User: What chemical problem does this site on a Streptococcus thioredoxin family protein pose for a 64-residue minibinder?

The target sequence is MKKWQATVLVCASLVCLSACKNQTTSETDKQNADKQAKVSSQMAKQGEAVPDFELMGVDGKTYRLSDYKGKKVYLKFWASWCSICLASLPDTDELAKEASDDYVILTVVSPGQKGEQSEEAFKKWYQGLDYKDLPVLLDPSGQLLASYGVRSYPTQAFIDKEGKLVKTQPGFMDKETILQMLKNID

The starting binder is QKYKFYYQFTLYDDEGDMIASLSVFKTDDGEIVLFFSRVPGYEGYPNLEERLFEKYRKFLEENQ

Structure prediction before any mutation:
Amino acid sequence: MKKWQATVLVCASLVCLSACKNQTTSETDKQNADKQAKVSSQMAKQGEAVPDFELMGVDGKTYRLSDYKGKKVYLKFWASWCSICLASLPDTDELAKEASDDYVILTVVSPGQKGEQSEEAFKKWYQGLDYKDLPVLLDPSGQLLASYGVRSYPTQAFIDKEGKLVKTQPGFMDKETILQMLKNID
Amino acid sequence: QKYKFYYQFTLYDDEGDMIASLSVFKTDDGEIVLFFSRVPGYEGYPNLEERLFEKYRKFLEENQ
């Protein structure tokens, strides 16, 4: 009778070095975002036209600020470790769904910067969230953070229809206040 | 319940970059809801929550 069959073993010294795959995946993702990112080193200054930028989103689309000329632009800088940023994502996603011809909602994370995960890890973590309409732009070099003087999360930036920086605001801002700010911009 | 934002307290390093924050909300019933955030990689900074709560407590004393 065979109920005491202890099983053995198998050696696992097989060998596929995960290191090669992991290294390739991480480097490829980071390189792709870096290669497609175009961000000026010039500071964005209140009352002046901001430098253009071009970044990939987590959705694989390219986002270029100059494509939104004629619309007001709301930028939210956030991080996956920022608890109040996460708590506010549903409202930010709703703003993006409700956006019209008047304004656009964009958000920015900076993989590998200020404690943020690698681009690969962030994308994987973000796939577990169900925000399909929220633009999440990737700033792996941290140049957009630096350009907008972002030193804490969340930070908001408001850009008028002519591409001029109206305001940056460190700290949380609720949906009603964001809409009122957008309304008050020409 | 709807949460109304009240204030955010932030701790910064010597370079002016955020280390941690405490965000304070009030519900319609007057309850306080707190969100604590800590930047990863600052494991050498003990008692960040206590330091932030002391800022909040002092703010309440000064604004009562």

Reply: The site lies largely on loops, where oily and aromatic side chains sit among charges and exposed backbone. A binder has to cover the greasy parts without leaving buried polar groups unpaired. Every structure and outcome here is a computed prediction, with no binding measurements behind it. Each candidate is compared with the reference, the best design so far, which is initially the starting binder.

User: What does F35->K + S37->T do?

Reply: Predicted binding is about unchanged, so the reference stays. In the binder's third strand, F35 lies against target S83, I84 and A87, whereas lysine reaches only S83. Threonine keeps the serine's contact with target W81 and its hydrogen bond to S83's side chain, but not to that residue's backbone. Why these losses cost so little is unclear.

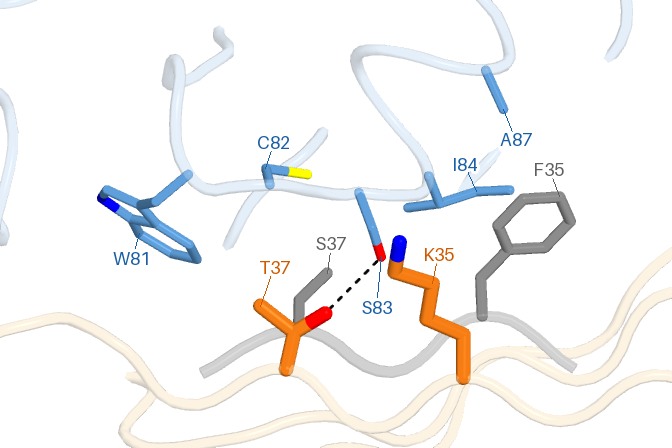
F35->K + S37->T beside target W81, S83, I84 and A87, with old side chains gray, new ones orange and target residues blue. Throughout, dashed lines are the polar contacts of just the one model drawn; the text follows the consensus of the predictions, so the two can differ.

User: How about S23->M + P40->T?

Reply: This candidate is predicted to bind far worse and is dropped. In the reference, S23 on the second strand meets target I84, and the loop residue P40 rests against target W81 and G115. The candidate has no reliable placement, so neither edit can be singled out.

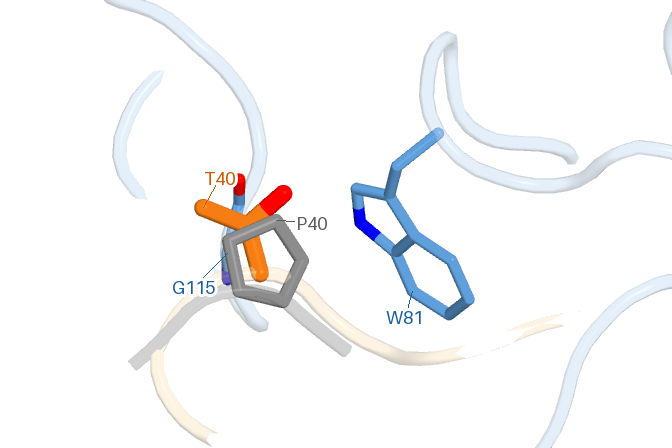
P40->T near target W81 and G115, with the candidate laid onto the reference's pose.

User: And F5->L + M18->N?

Reply: Predicted affinity falls sharply, and the reference holds. F5, on the first strand, contacts target F172, while M18, in a loop, touches target W81 and S152 and pairs its backbone with R151. Shrinking one hydrophobic side chain and making the other polar could weaken both areas, but the candidate's position is too uncertain to tell.

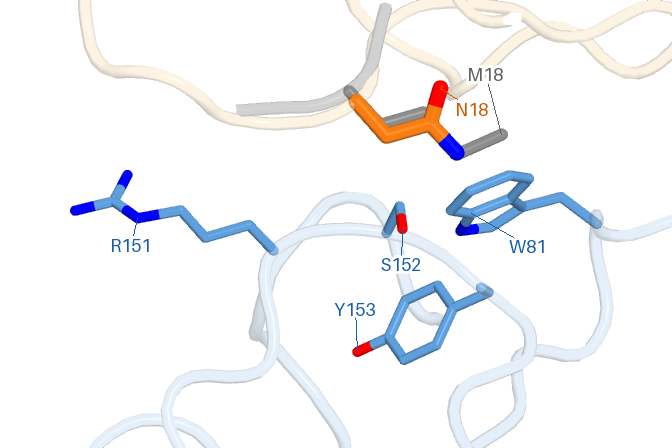
M18->N near target W81, R151, S152 and Y153, with the candidate superimposed on the reference's pose.

User: What comes of G16->E + F36->S?

Reply: The pair is computed to be unfavorable and is set aside. Loop position 16 only grazes target R151 with either residue, and strand position 36 keeps its backbone hydrogen bond to target S83. The binder shifts, but these contacts don't explain the decline. Losing a flexible glycine or a bulky ring might disturb its own fold.

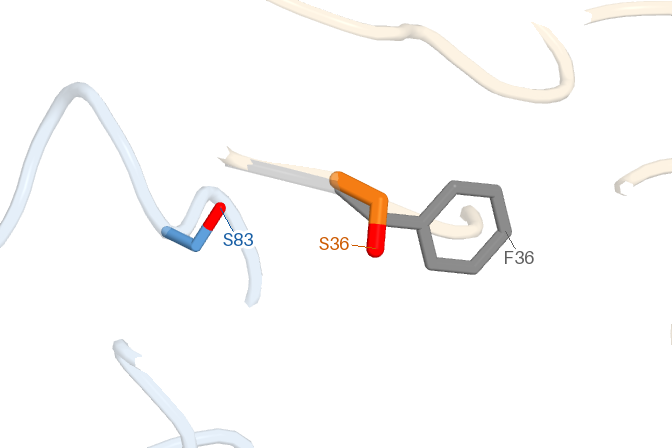
F36->S by target S83, with the old binder laid onto the new pose.

User: What about D17->H + F35->E?

Reply: Predicted binding is weaker, so neither is kept. The binder's loop residue D17 forms salt bridges with target K114 and R151; histidine instead hydrogen-bonds to K114 and leans on R151. Glutamate at 35 hydrogen-bonds to target S83 but leaves I84 and A87, and binder F25 loses target F172. Lost charge pairing, lost hydrophobic cover or both could be responsible.

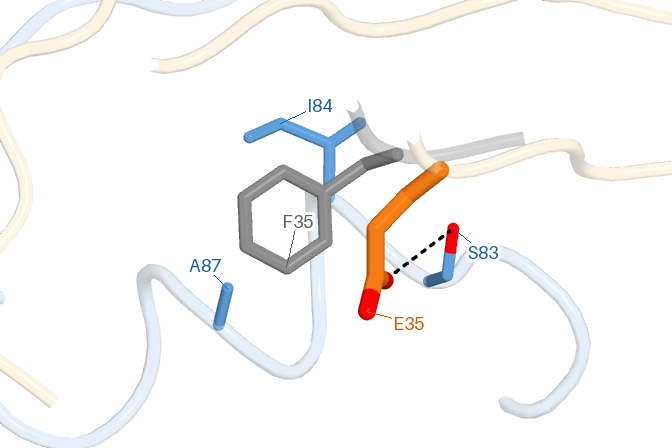
F35->E beside target S83, I84 and A87.

User: How does S21->M + R38->I fare?

Reply: The modelled interface improves, and this becomes the reference. S21, on the second strand, has no steady partner, but methionine reaches target W81, S152 and Y153. Position 38 only brushes W81 before and after. Binder Y12 gains a hydrogen bond to target R151's backbone as E15, D17 and M18 lose their polar links to that residue. A flexible, oily chain among aromatic rings is a plausible source of the gain, though the edits are not separated.

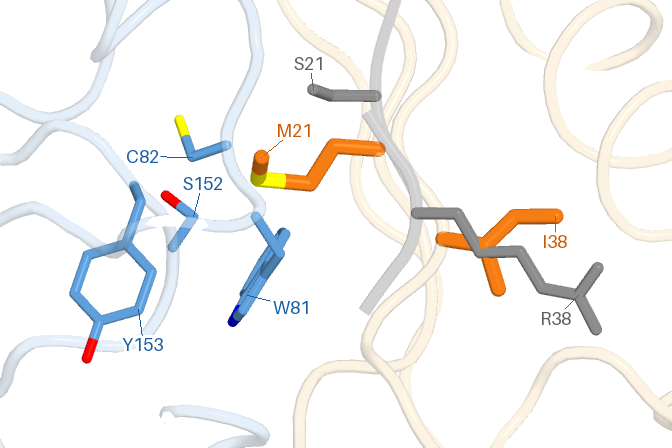
S21->M + R38->I near target W81, C82, S152 and Y153.

User: What happens with M18->E + E43->K?

Reply: It is predicted to bind much worse and is discarded. M18 now spans target W81, K114, R151, S152 and Y153. Glutamate hydrogen-bonds to the backbone of R151 and Y153 but gives up W81 and K114, and binder Q8 loses its bond to Y153. Loop position 43 has no steady contact either way, so I suspect the charge placed in a partly aromatic patch.

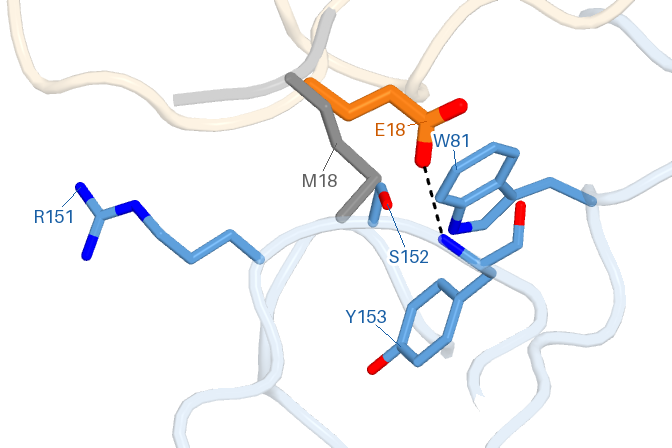
M18->E among target W81, R151, S152 and Y153, with the old binder placed on the new pose.

User: And P40->F alone?

Reply: Predicted affinity drops steeply, leaving the reference in place. Proline sits against target W81 and G115. Phenylalanine touches W81, K114 and the stretch from V150 to Y153, but with the binder in a different pose. The ring probably cannot fit where proline does, and more contacts at one residue need not make a better interface.

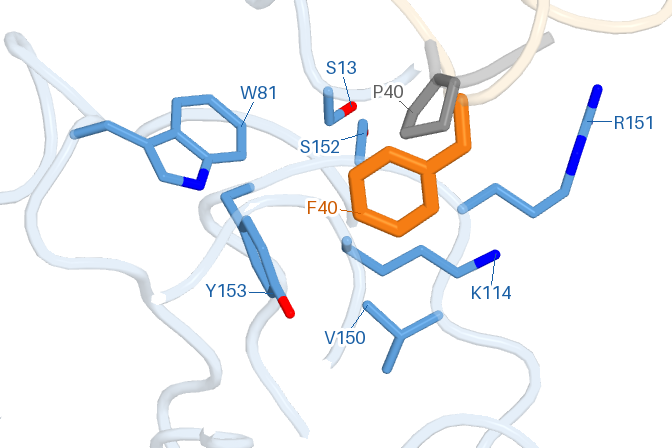
P40->F near target W81, K114, R151 and Y153, with the old binder laid onto the new pose.

User: What does F5->Y give?

Reply: This candidate is predicted to bind better and takes over as the reference. F5 contacts target G171 and F172, yet Y5 has no steady target contact. Its neighbor, binder Y6, takes up both residues and hydrogen-bonds to F172's backbone. The benefit seems indirect, perhaps because the added hydroxyl favors another arrangement of the first strand.

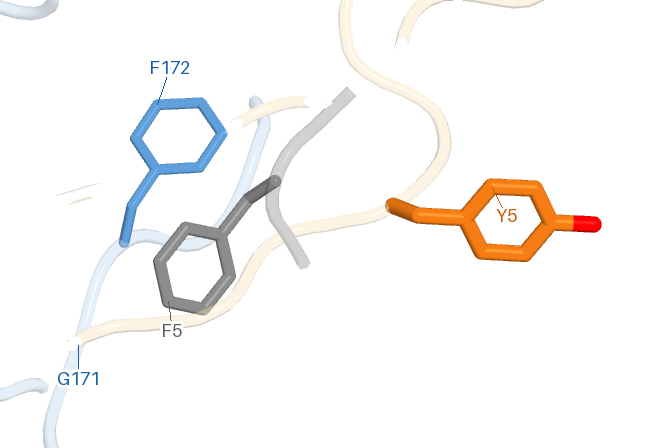
F5->Y near target G171 and F172.

User: How about D17->Y + F25->L?

Reply: Predicted binding is stronger, and both edits enter the reference. Tyrosine trades the salt bridge to target K114 for contact with K114 and R151, whose long side chains can lie along a ring. Leucine, on the second strand, keeps phenylalanine's partners, target I84 and F172. The pose shifts, and binder E15 and M18 regain backbone hydrogen bonds to R151 while Y12 loses its own. This candidate alone cannot apportion the gain.

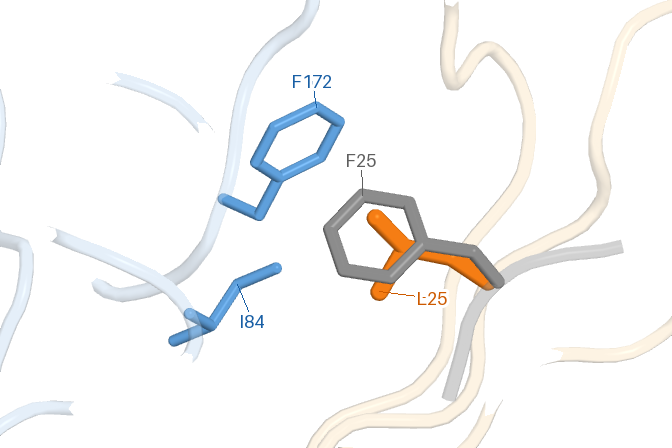
F25->L by target I84 and F172, with the old binder overlaid on the new pose.

User: What if L25->F is made by itself?

Reply: The reversal is computed to be unfavorable, so leucine stays. Both side chains touch target I84 and F172, and the contacts show no reason for the difference. It does isolate leucine as helpful in this setting, perhaps because it fits better than a flat ring.

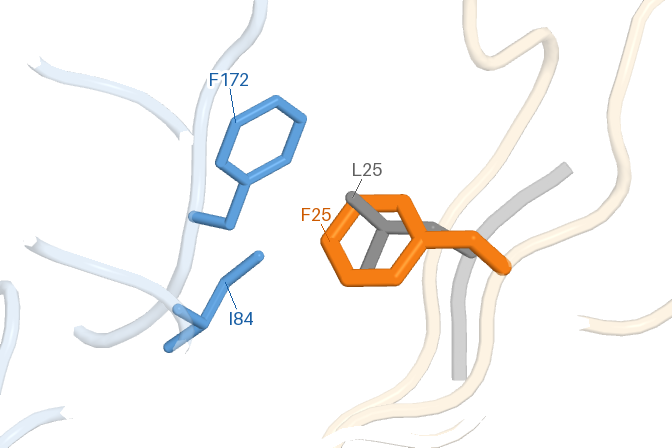
L25->F beside target I84 and F172.

User: And K4->N + L25->F?

Reply: The modelled interface deteriorates, and the reference is unchanged. K4, on the first strand, forms a salt bridge with target E176 that neutral asparagine cannot make. F25 keeps target F172 but loses I84 as the binder shifts. Since L25->F is unfavorable alone, the lysine's share remains uncertain.

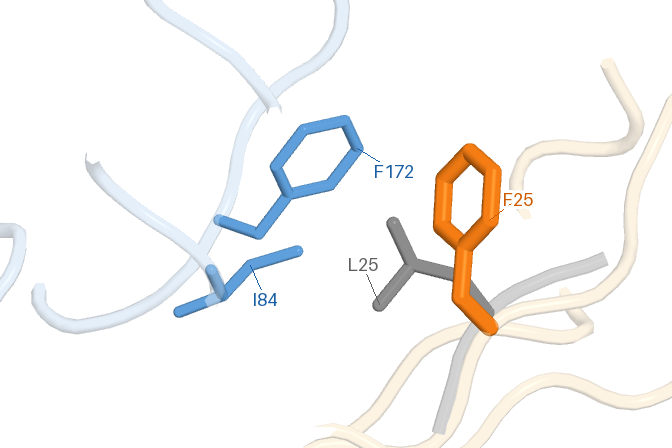
L25->F with target I84 and F172.

User: What about K4->N + M18->V?

Reply: Predicted affinity falls, and the pair is rejected. The bridge to target E176 disappears again, and the pose moves. The shorter valine keeps target W81, R151 and S152, including the backbone bond to R151, but no longer reaches K114 or Y153. Either loss could matter.

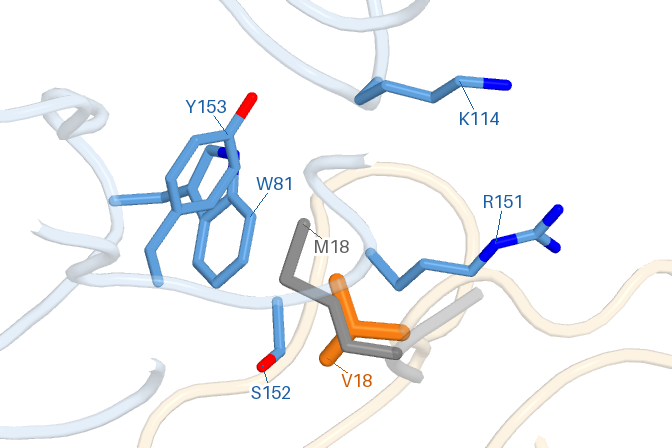
M18->V among target W81, K114, R151, S152 and Y153.

User: How does E15->Y do?

Reply: It is predicted to bind worse, so E15 remains. This loop residue hydrogen-bonds through its backbone to target R151, whereas tyrosine has no steady contact. The binder shifts, Y17 loses R151, and M18 loses its backbone bond there. Apparently a side chain can influence a whole loop's seating, even when its own link runs through the backbone.

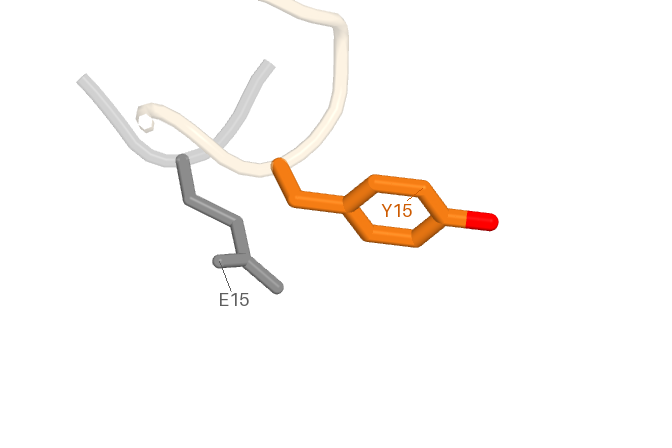
E15->Y, with no target residue close enough to be drawn.

User: What follows from E31->I + F35->W?

Reply: Predicted binding is much weaker, and neither edit survives. E31, on the third strand, skims target Q5, and isoleucine has no steady partner. Tryptophan keeps F35's contacts with target S83, I84 and A87 but loses L9. The pose shifts, and binder M18 leaves target K114. The larger ring may crowd the target's helix, though isoleucine could also contribute.

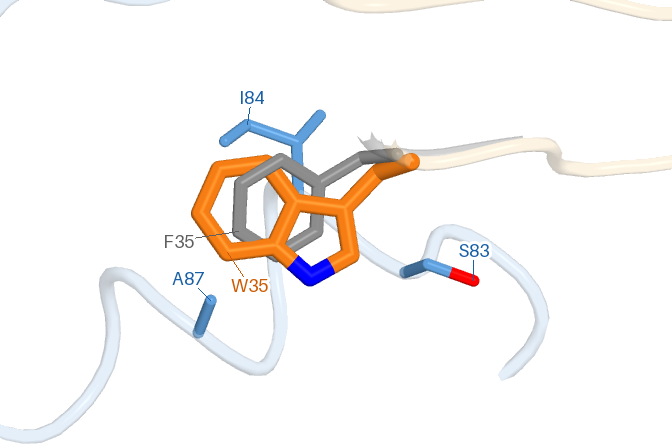
F35->W against target S83, I84 and A87, with the old binder laid onto the new pose.

User: And S23->D?

Reply: Predicted affinity is essentially level, so the reference stays. Aspartate touches target I84 as serine does. Elsewhere, binder Y3 gains target D174, Y6 gains I84 and Q8 hydrogen-bonds to S152, with no clear net benefit. A short charged side chain seems tolerable here, perhaps because it stays partly in water.

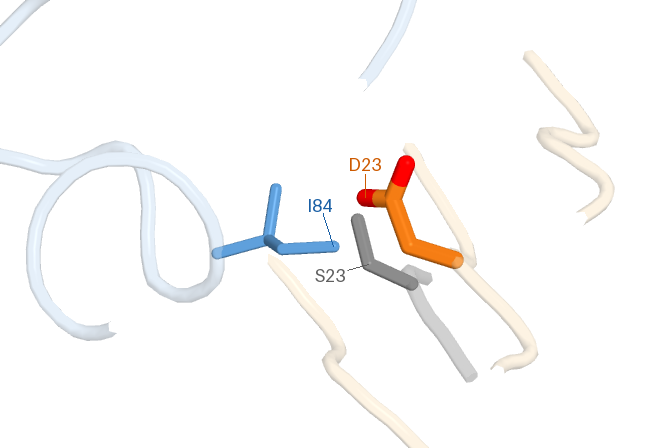
S23->D next to target I84.

User: What does M18->V + S23->D do?

Reply: Predicted binding is about the same, and the reference is retained. Aspartate still meets target I84. Valine again loses target K114 and Y153 while holding W81, S152 and the backbone bond to R151, and the pose shifts. As S23->D is neutral alone, valine appears tolerated, which points to K4->N as the likelier liability in their earlier pairing.

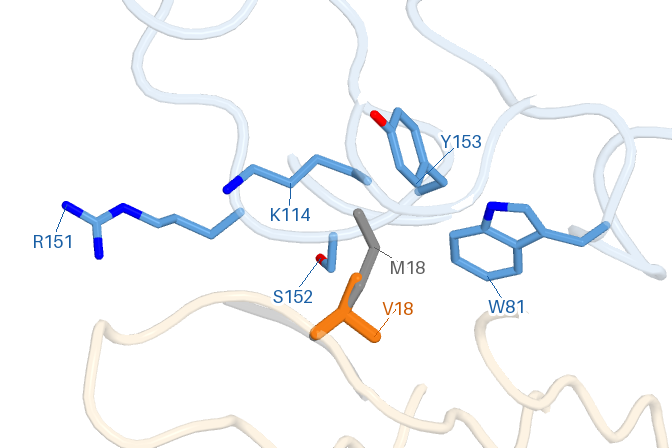
M18->V near target W81, K114, R151, S152 and Y153.

User: How about P40->A?

Reply: The edit is computed to be unfavorable, and proline is kept. Alanine still touches target G115 but loses W81. With both smaller and larger replacements faring worse, proline's compact ring probably suits the space by the tryptophan, and it may also stiffen the binder's loop.

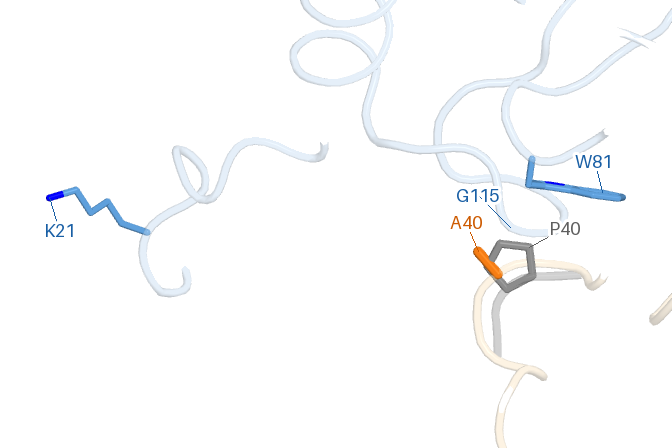
P40->A near target W81 and G115.

User: Which design is best overall?

Reply: The one carrying F5->Y + D17->Y + S21->M + F25->L + R38->I. It is predicted to bind far better than the starting binder, and its interface is modelled with confidence.

Its sequence is QKYKYYYQFTLYDDEGYMIAMLSVLKTDDGEIVLFFSIVPGYEGYPNLEERLFEKYRKFLEENQ

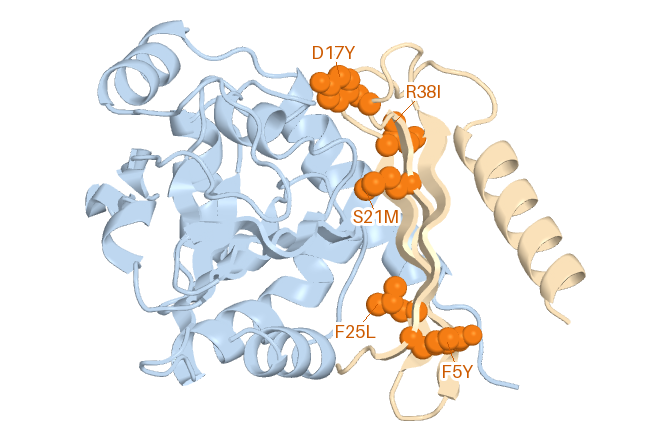
The final complex, with the target pale blue, the binder pale orange and side chains that differ from the start as orange spheres.

User: So what does this target want from a binder?

Reply: The predictions favor hydrophobic cover around target W81 and Y153, supplied by binder M18 and M21, with V39 and P40 also against W81. Position 18 seems to accept valine, while candidates with asparagine or glutamate there do badly. At target I84 and F172 they favor leucine over phenylalanine at binder 25, with F35 covering I84 and A87, although a candidate with lysine at 35 holds level. Tyrosine is preferred at binder 5, apparently letting Y6 engage F172.

Polar links complete the modelled interface. The binder's loop carrying E15, Y17 and M18 holds target R151, largely through backbone hydrogen bonds. Binder Q8 bonds to target Y153's backbone, F36 and S37 bond to target S83, and a positive charge at binder 4 probably helps by pairing with target E176. Binder 23 accepts serine or aspartate.

The predictions argue against replacing binder P40 or putting tyrosine at 15 and, less firmly because those edits come in pairs, against removing K4, methionine at 23, and tryptophan or glutamate at 35.